# Tuning a minibinder against biogenesis of lysosome-related organelles complex 1 subunit 1

The target is biogenesis of lysosome-related organelles complex 1 subunit 1, from Rhodymeniophycidae.

Target sequence: MLAVHLKEAEKAKQKLRPQLLQGERNVIRAAEKYSDILLTTINEDVSCAYVAQRQIELELRNVERLLVANANQNAQWMTLLDRLTRELKELGDVSNWLEHLEAAATEINEISKSLHVSPV

Starting binder: SDPRLRRIARLLRELARIVRRNARTLERIARRLAALSETGVNPEAIRRAAEEVERQSRILARVARTLKEIAEFVVRANGGDDAELVELFDGF

In silico complex, binder last:
Amino acid sequence: MLAVHLKEAEKAKQKLRPQLLQGERNVIRAAEKYSDILLTTINEDVSCAYVAQRQIELELRNVERLLVANANQNAQWMTLLDRLTRELKELGDVSNWLEHLEAAATEINEISKSLHVSPV
Amino acid sequence: SDPRLRRIARLLRELARIVRRNARTLERIARRLAALSETGVNPEAIRRAAEEVERQSRILARVARTLKEIAEFVVRANGGDDAELVELFDGF
Repeated sequence: MLAVHLKEAEKAKQKLRPQLLQGERNVIRAAEKYSDILLTTINEDVSCAYVAQRQIELELRNVERLLVANANQNAQWMTLLDRLTRELKELGDVSNWLEHLEAAATEINEISKSLHVSPV
Repeated sequence: SDPRLRRIARLLRELARIVRRNARTLERIARRLAALSETGVNPEAIRRAAEEVERQSRILARVARTLKEIAEFVVRANGGDDAELVELFDGF
């Protein structure tokens, strides 16, 4: 009686073995597919973050260039200030205005000099 | 009318145009710096740029105030003619 039960158990085990092997292959295949999806998702996220940060840094560099250009344009209208100063002196009106304009011109020159060696 | 006062008025109009253009550029830069600051990227460089915007804006505001006082003098010396000259320097 014991030998008959052992043979029946072994027979059942042999019937299930192909199904267990197929189930194992299915699990491995699903794990490989999931791993590929995860790696693709991570690579896309890293690429998007890198592109976004690079674009922000390029925008900041453009803003810095605009500041330098704006400071240098201040020098362009200083010629007009010199002409205005001469015309006011011809009228004989030498008030605190000339001191204020000269102080502003000095500060603008200091800004332009401090930005002279800015990164390209 | 006095030709000297006409020359001064012409210079003030040219200066108003250029100073206002520079001030508007600084406003655009300030808005872009505010937007960039929300990203958290390179906050020290953003802070330095914002300080420079404030520094240049203060200089332009002082220049505009002085030019407005000169414009007021020119208008009075012209008997009130060219009164719009003073308004060119408002809003700095």

Every structure here is computed, and the effect of each change to the binder is inferred from those predictions rather than measured.

## 1. T66D/I70M

Problem: With the starting binder as the template, what does T66D/I70M do in its second helix?

Solution: The mutant is predicted to leave the complex about as stable as before. T66 packs against target W97, H100 and L101, whereas D66 keeps only H100, adding a hydrogen bond to it. M70 retains I70's contacts with target L88 and W97 and also reaches L101, possibly compensating.

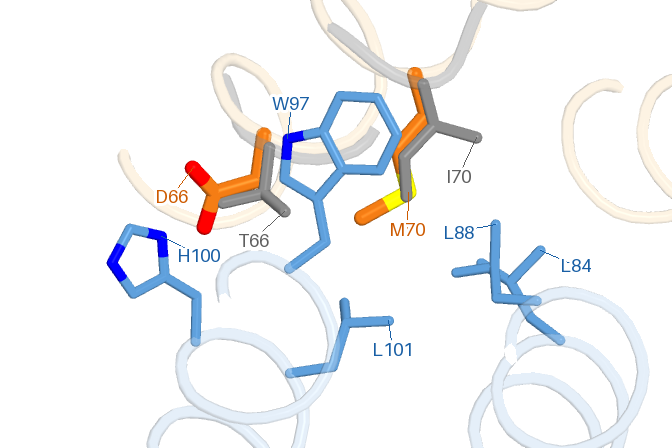
T66D/I70M near target L88, W97, H100 and L101, with old side chains gray, new ones orange and target residues blue. These views use one predicted model apiece and draw its polar contacts as dashes; the text follows the consensus of the predictions, so the two can differ.

## 2. R7E/E14G/L36P

Problem: How does the first helix respond to R7E/E14G/L36P?

Solution: These substitutions are predicted to destabilize the complex severely, and no reliable pose emerges. Template R7 forms salt bridges with target E87 and E90, which glutamate would repel. Glycine and proline both disfavor helices, and they replace side chains resting on target L80 (E14) and I56, E59 and L60 (L36). Any of these could be responsible.

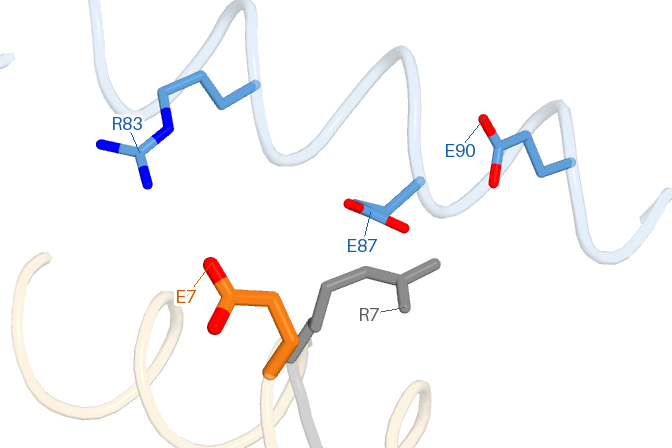
R7E overlaid on the template's pose, beside target R83, E87 and E90.

## 3. L5F/E14I/I46L

Problem: What happens with three hydrophobic replacements, L5F/E14I/I46L?

Solution: Strong destabilization is predicted, with no dependable binding mode. In the template, L5 grazes target L91, E14 lies against L80, and I46 against L60. Nonpolar replacements look reasonable beside leucines, so the contacts do not explain this result.

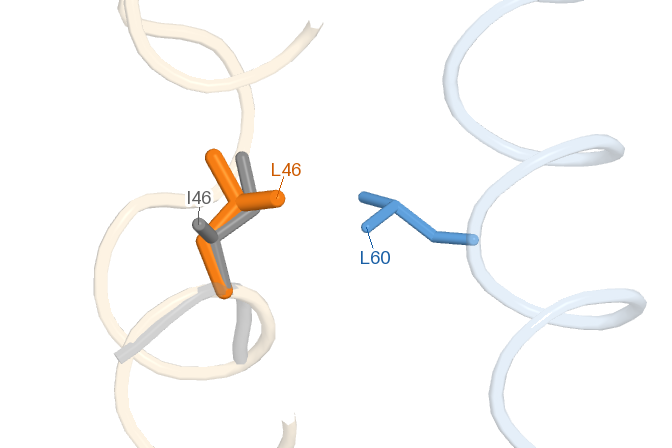
I46L next to target L60.

## 4. R7Y/T39V

Problem: What comes of R7Y/T39V, at opposite ends of the first helix?

Solution: The pair is predicted to destabilize the complex greatly, leaving the pose uncertain. Valine resembles T39 in shape and should suit its neighbor, target I56. Tyrosine cannot replace R7's salt bridges, making it the likelier, though unproven, cause.

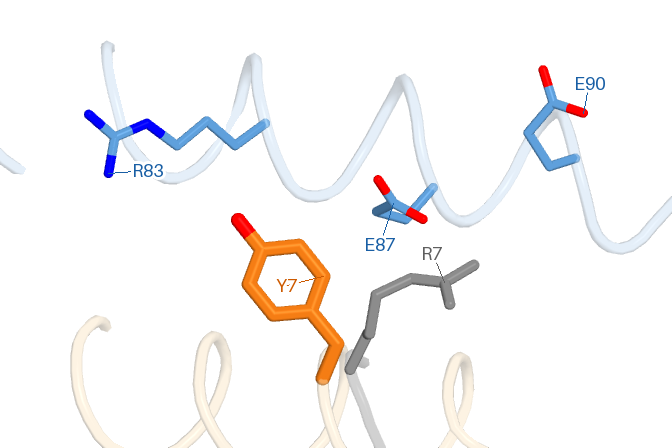
R7Y with target R83, E87 and E90.

## 5. L36R/V41R

Problem: How do arginines fare around the loop between the helices, in L36R/V41R?

Solution: The model predicts a much less stable complex and cannot place the binder confidently. L36 and V41 both cover target I56, and L36 also covers L60. Although target E59 and E57 are nearby, this patch probably prefers nonpolar cover to bulky charges.

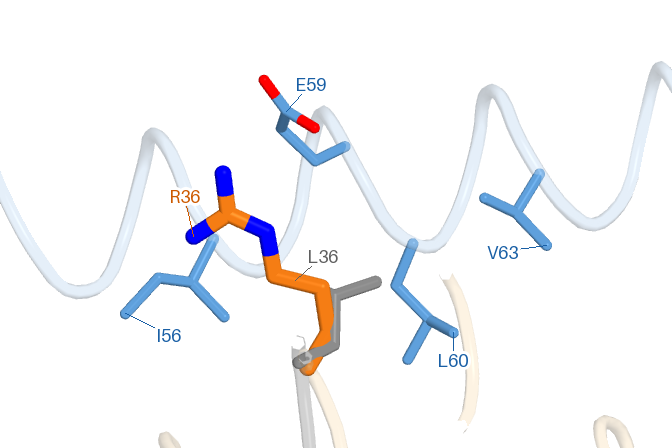
L36R superimposed on the template's pose, with target I56, E59, L60 and V63.

## 6. R7H/L67K

Problem: What is the effect of R7H/L67K, one substitution in each helix?

Solution: Again the mutant is predicted to destabilize the complex sharply, without a trustworthy pose. Histidine is shorter than R7 and mostly uncharged, a poor partner for target glutamates. Lysine brings a charge where L67 lightly touches target L84 and L101. Either could be costly.

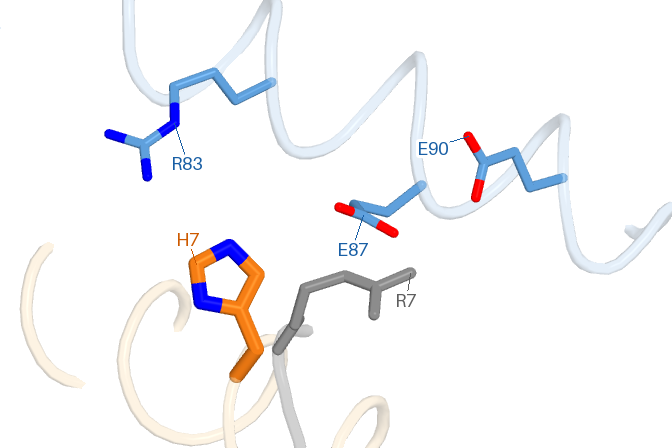
R7H on the template's pose, near target R83, E87 and E90.

## 7. L5K/L12I

Problem: What does L5K/L12I do at the margin of the interface?

Solution: It is predicted to destabilize the complex, and its pose is unresolved. L5 only brushes target L91, and L12 only brushes L84. Such faint contacts explain little; these leucines may instead support the binder's own fold.

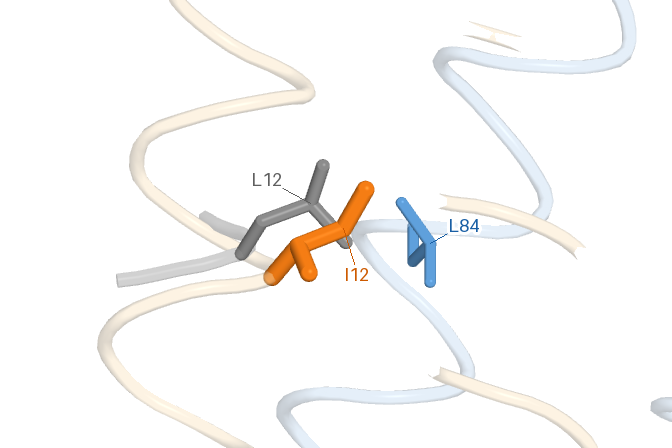
L12I beside target L84.

## 8. T25Y/I29V

Problem: Midway along the first helix, how does T25Y/I29V compare?

Solution: Predicted stability is essentially unchanged. Y25 rests on target N70 as T25 does, and V29 keeps I29's contacts with target L66 and L67. With packing preserved, this stretch seems to tolerate changes in size.

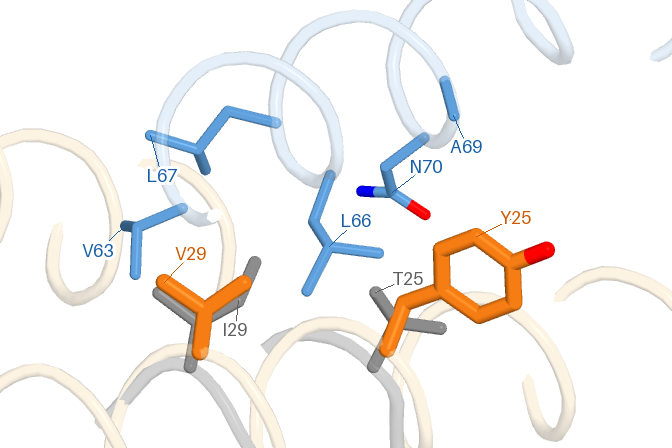
T25Y/I29V with target V63, L66, L67 and N70.

## 9. L12F/I70N

Problem: What follows from L12F/I70N?

Solution: A large destabilization is predicted, and no convincing pose remains. I70 sits against target L88 and W97, a nonpolar surface that accepts methionine in mutant 1 but probably suits polar asparagine poorly. Phenylalanine may also crowd the spot where L12 skims target L84.

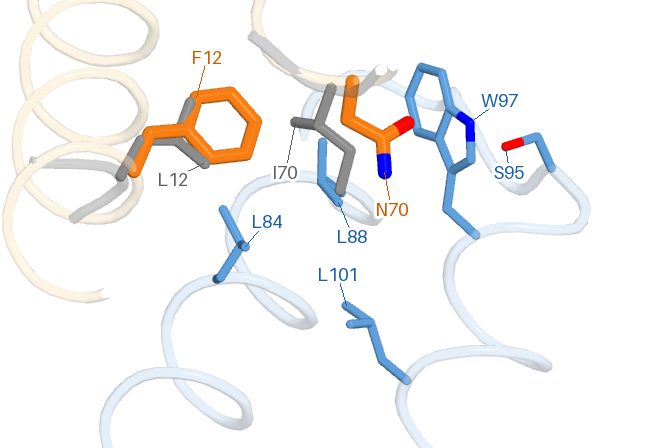
L12F/I70N laid over the template's pose, with target L84, L88, W97 and L101.

## 10. N22Q/Q56E

Problem: How does N22Q/Q56E affect the middle of the interface?

Solution: This mutant is predicted to stabilize the complex substantially. N22 packs on target N70 and hydrogen-bonds to N74; the longer Q22 bonds to N70, W77 and the backbone of Q73. E56 keeps Q56's bond to target N70 and contact with I111, while adding a bond to S112 and packing against I108.

Together they appear to tie two target helices into a richer polar network, though their shares cannot be separated. Both carry forward in the new template.

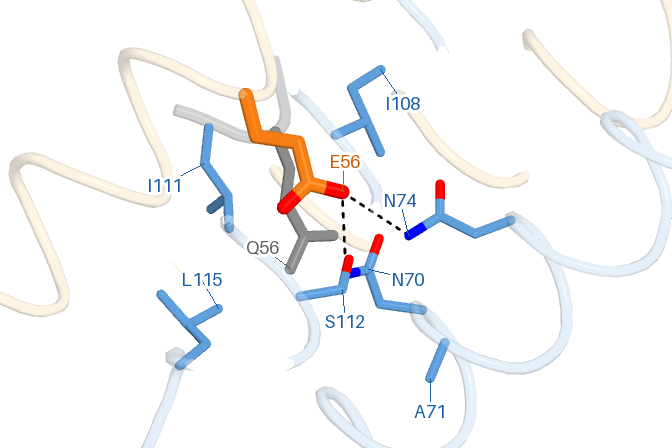
Q56E among target N70, N74, I108, I111 and S112.

## 11. R28E/I29L

Problem: What does R28E/I29L change on this template?

Solution: The predicted effect on stability is negligible. E28 leans on target L66 just as R28 does, suggesting that the contact is indifferent to charge. L29 keeps target L66 and L67 and adds V63, without evident benefit.

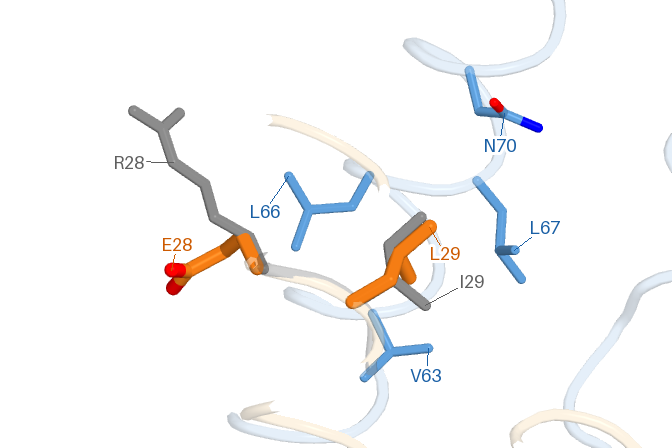
R28E/I29L near target V63, L66 and L67.

## 12. R28E/A35R

Problem: What if the same charge reversal comes with an added arginine, in R28E/A35R?

Solution: The complex is predicted to be about as stable as the template's. E28 still touches target L66. A35 has no lasting target contact, while R35 forms a salt bridge with E59. Binder R32 already pairs with that glutamate, so another partner may add little.

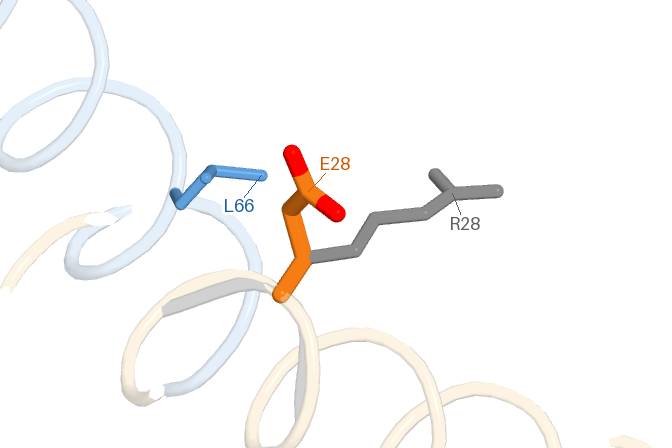
R28E against target L66.

## 13. V19L/A35R/E52G

Problem: How does the three-way combination V19L/A35R/E52G fare?

Solution: It is predicted to stabilize the complex. L19 offers a larger nonpolar side chain to target W77, which V19 also touches, and R35 again pairs with E59. Position 52 only skims target I111 and L115, before and after. Nearby, binder N42 and A45 gain contacts with target P119 and V117.

Mutant 12 hints that A35R is insufficient, but no substitution is isolated. All three join the template.

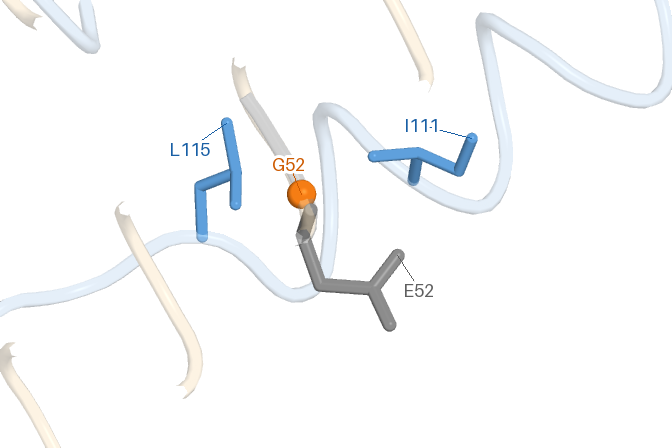
E52G beside target I111 and L115.

## 14. N42Y/I59G

Problem: What does N42Y/I59G do in the loop and second helix?

Solution: The prediction is a heavily destabilized complex, with a shifted pose. N42 hydrogen-bonds to the backbone of target V117 and packs on P119; Y42 holds neither. I59 lies across target A104, E107 and I108, whereas glycine scarcely reaches the target. Both losses plausibly loosen the grip on the target's C-terminal region.

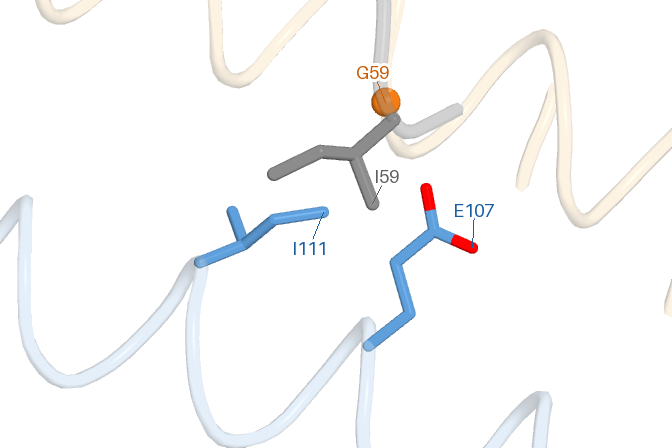
I59G near target E107 and I111, with the old binder overlaid on the new pose.

## 15. I18L/R35A/E56F

Problem: What results from I18L/R35A/E56F, which revisits positions 35 and 56?

Solution: Little change in stability is predicted. L18 keeps target Q76 and W77 and adds L80, while A35 gives up the bridge to E59. F56 loses E56's hydrogen bonds but packs against target N70, N74, I108 and I111. Packing may therefore stand in for polar bonding here. The template stays as it is.

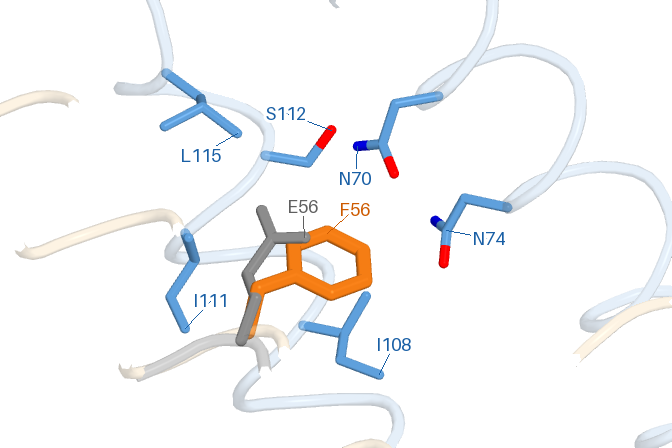
E56F amid target N70, N74, I108, I111 and S112.

## 16. T25P/L33G

Problem: How does the first helix take T25P/L33G?

Solution: The pair is predicted to destabilize the complex. P25 loses T25's packing on target N70 and hydrogen bond to Q73, and G33 loses L33's faint contacts with V63 and V117. Since tyrosine at 25 is tolerated on the earlier template, a weakened helix is a plausible cause.

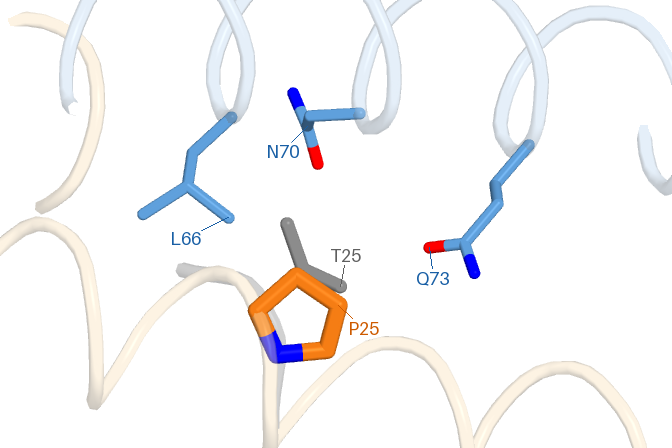
T25P with target L66, N70 and Q73.

## 17. Q22R/A45F/L67V

Problem: What is the result of Q22R/A45F/L67V?

Solution: These changes are predicted to destabilize the complex markedly. R22 still bonds to target N74 and reaches N70's backbone, but loses Q22's bond to W77. V67 hardly reaches target L101, on which L67 packs. F45 trades A45's contact with target V117 for L60, V63, S118 and P119, while binder N42 and I46 also lose V117. The ring may be displacing the target's tail.

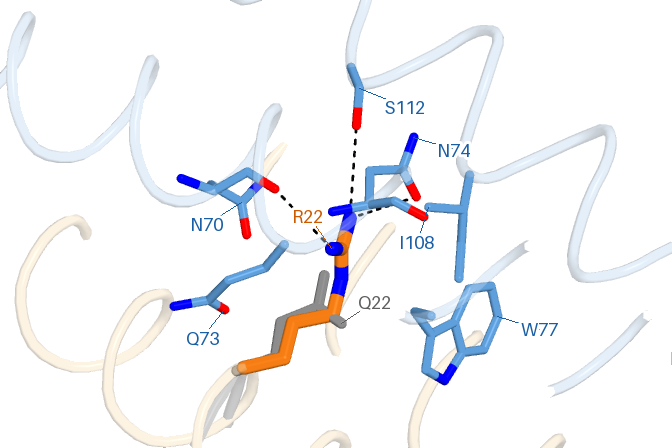
Q22R near target N70, Q73, N74 and W77.

## 18. R4Y/F73G

Problem: What happens when one aromatic ring is added and another removed, in R4Y/F73G?

Solution: The mutant is predicted neither to stabilize nor to destabilize the complex appreciably. R4 bonds to target E90's backbone and touches L91; Y4 bonds to the backbones of E87 and L91 and packs on all three. G73 abandons F73's contact with target W97, which is either dispensable or offset by Y4.

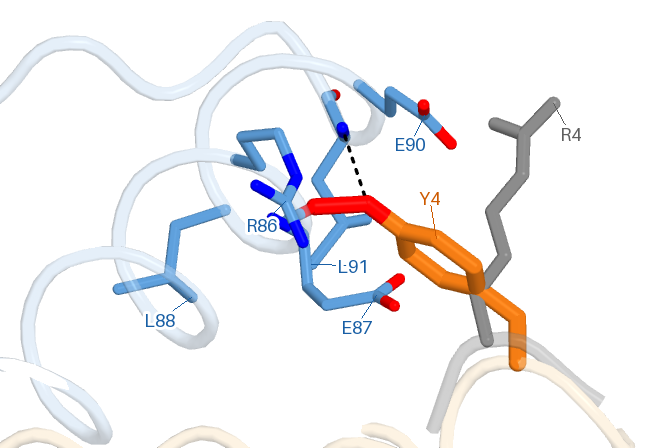
R4Y beside target E87, E90 and L91.

## 19. L12G/E56D/F73L

Problem: What do the smaller side chains of L12G/E56D/F73L do?

Solution: They are predicted to destabilize the complex, and the pose moves. D56 bonds to target N70 and N74 but no longer reaches S112 or I111. G12 loses a slight contact with target L84, while L73 still covers W97. Shorter reach at 56 or a less stable helix at 12 could explain the result.

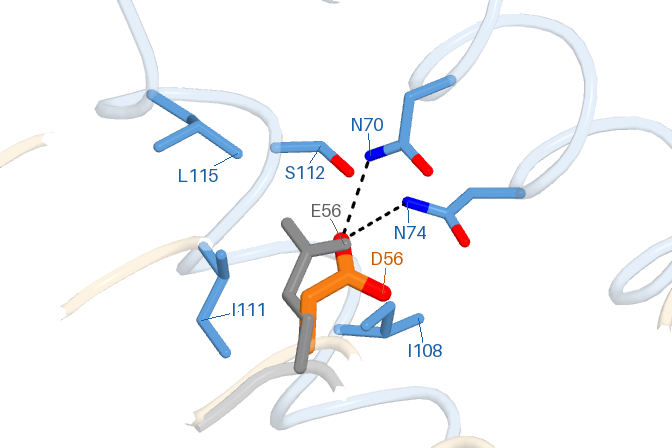
E56D with target N70, N74, I111 and S112.

## What this target wants from a binder

The best design is mutant 13, carrying V19L/N22Q/A35R/E52G/Q56E. It is predicted to form a far more stable complex than the starting binder, with a confidently modelled interface.

Final binder: SDPRLRRIARLLRELARILRRQARTLERIARRLARLSETGVNPEAIRRAAEGVERESRILARVARTLKEIAEFVVRANGGDDAELVELFDGF

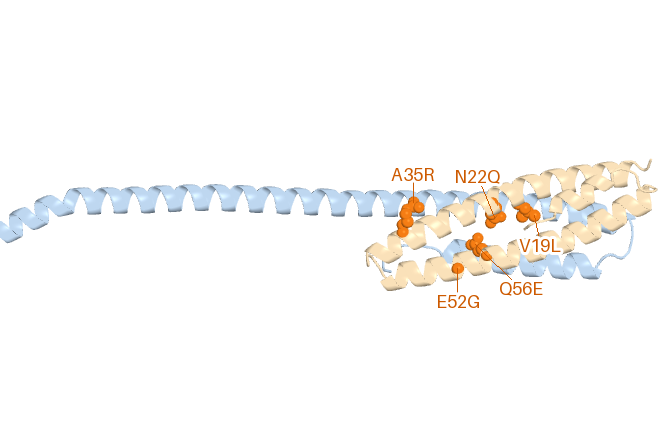
The final complex, with the target pale blue, the binder pale orange and side chains that differ from the start as orange spheres.

The predictions favor a polar center flanked by hydrophobic packing, although every mutant combines substitutions, so single-position preferences remain inferences. At the center, binder Q22 bonds to target N70, N74 and W77. Binder position 56 appears to need enough reach to span target N70 and I111, as glutamate or phenylalanine does.

Around this, the models favor nonpolar binder side chains at 15, 18 and 19 against target W77, at 29 against L66 and L67, at 36 and 41 around L60, at 59 against I108, and at 67 and 70 against L101, L88 and W97. Binder R7 pairs with target E87, and every mutant replacing it fares poorly. Binder N42 and a small residue at 45 suit the target's tail. Binder positions 4, 28, 35 and 73 look more permissive.

The predictions argue against proline within the helices, glycine at packed positions such as 59, charged or polar groups on the nonpolar patches, and extra bulk beside the target's tail.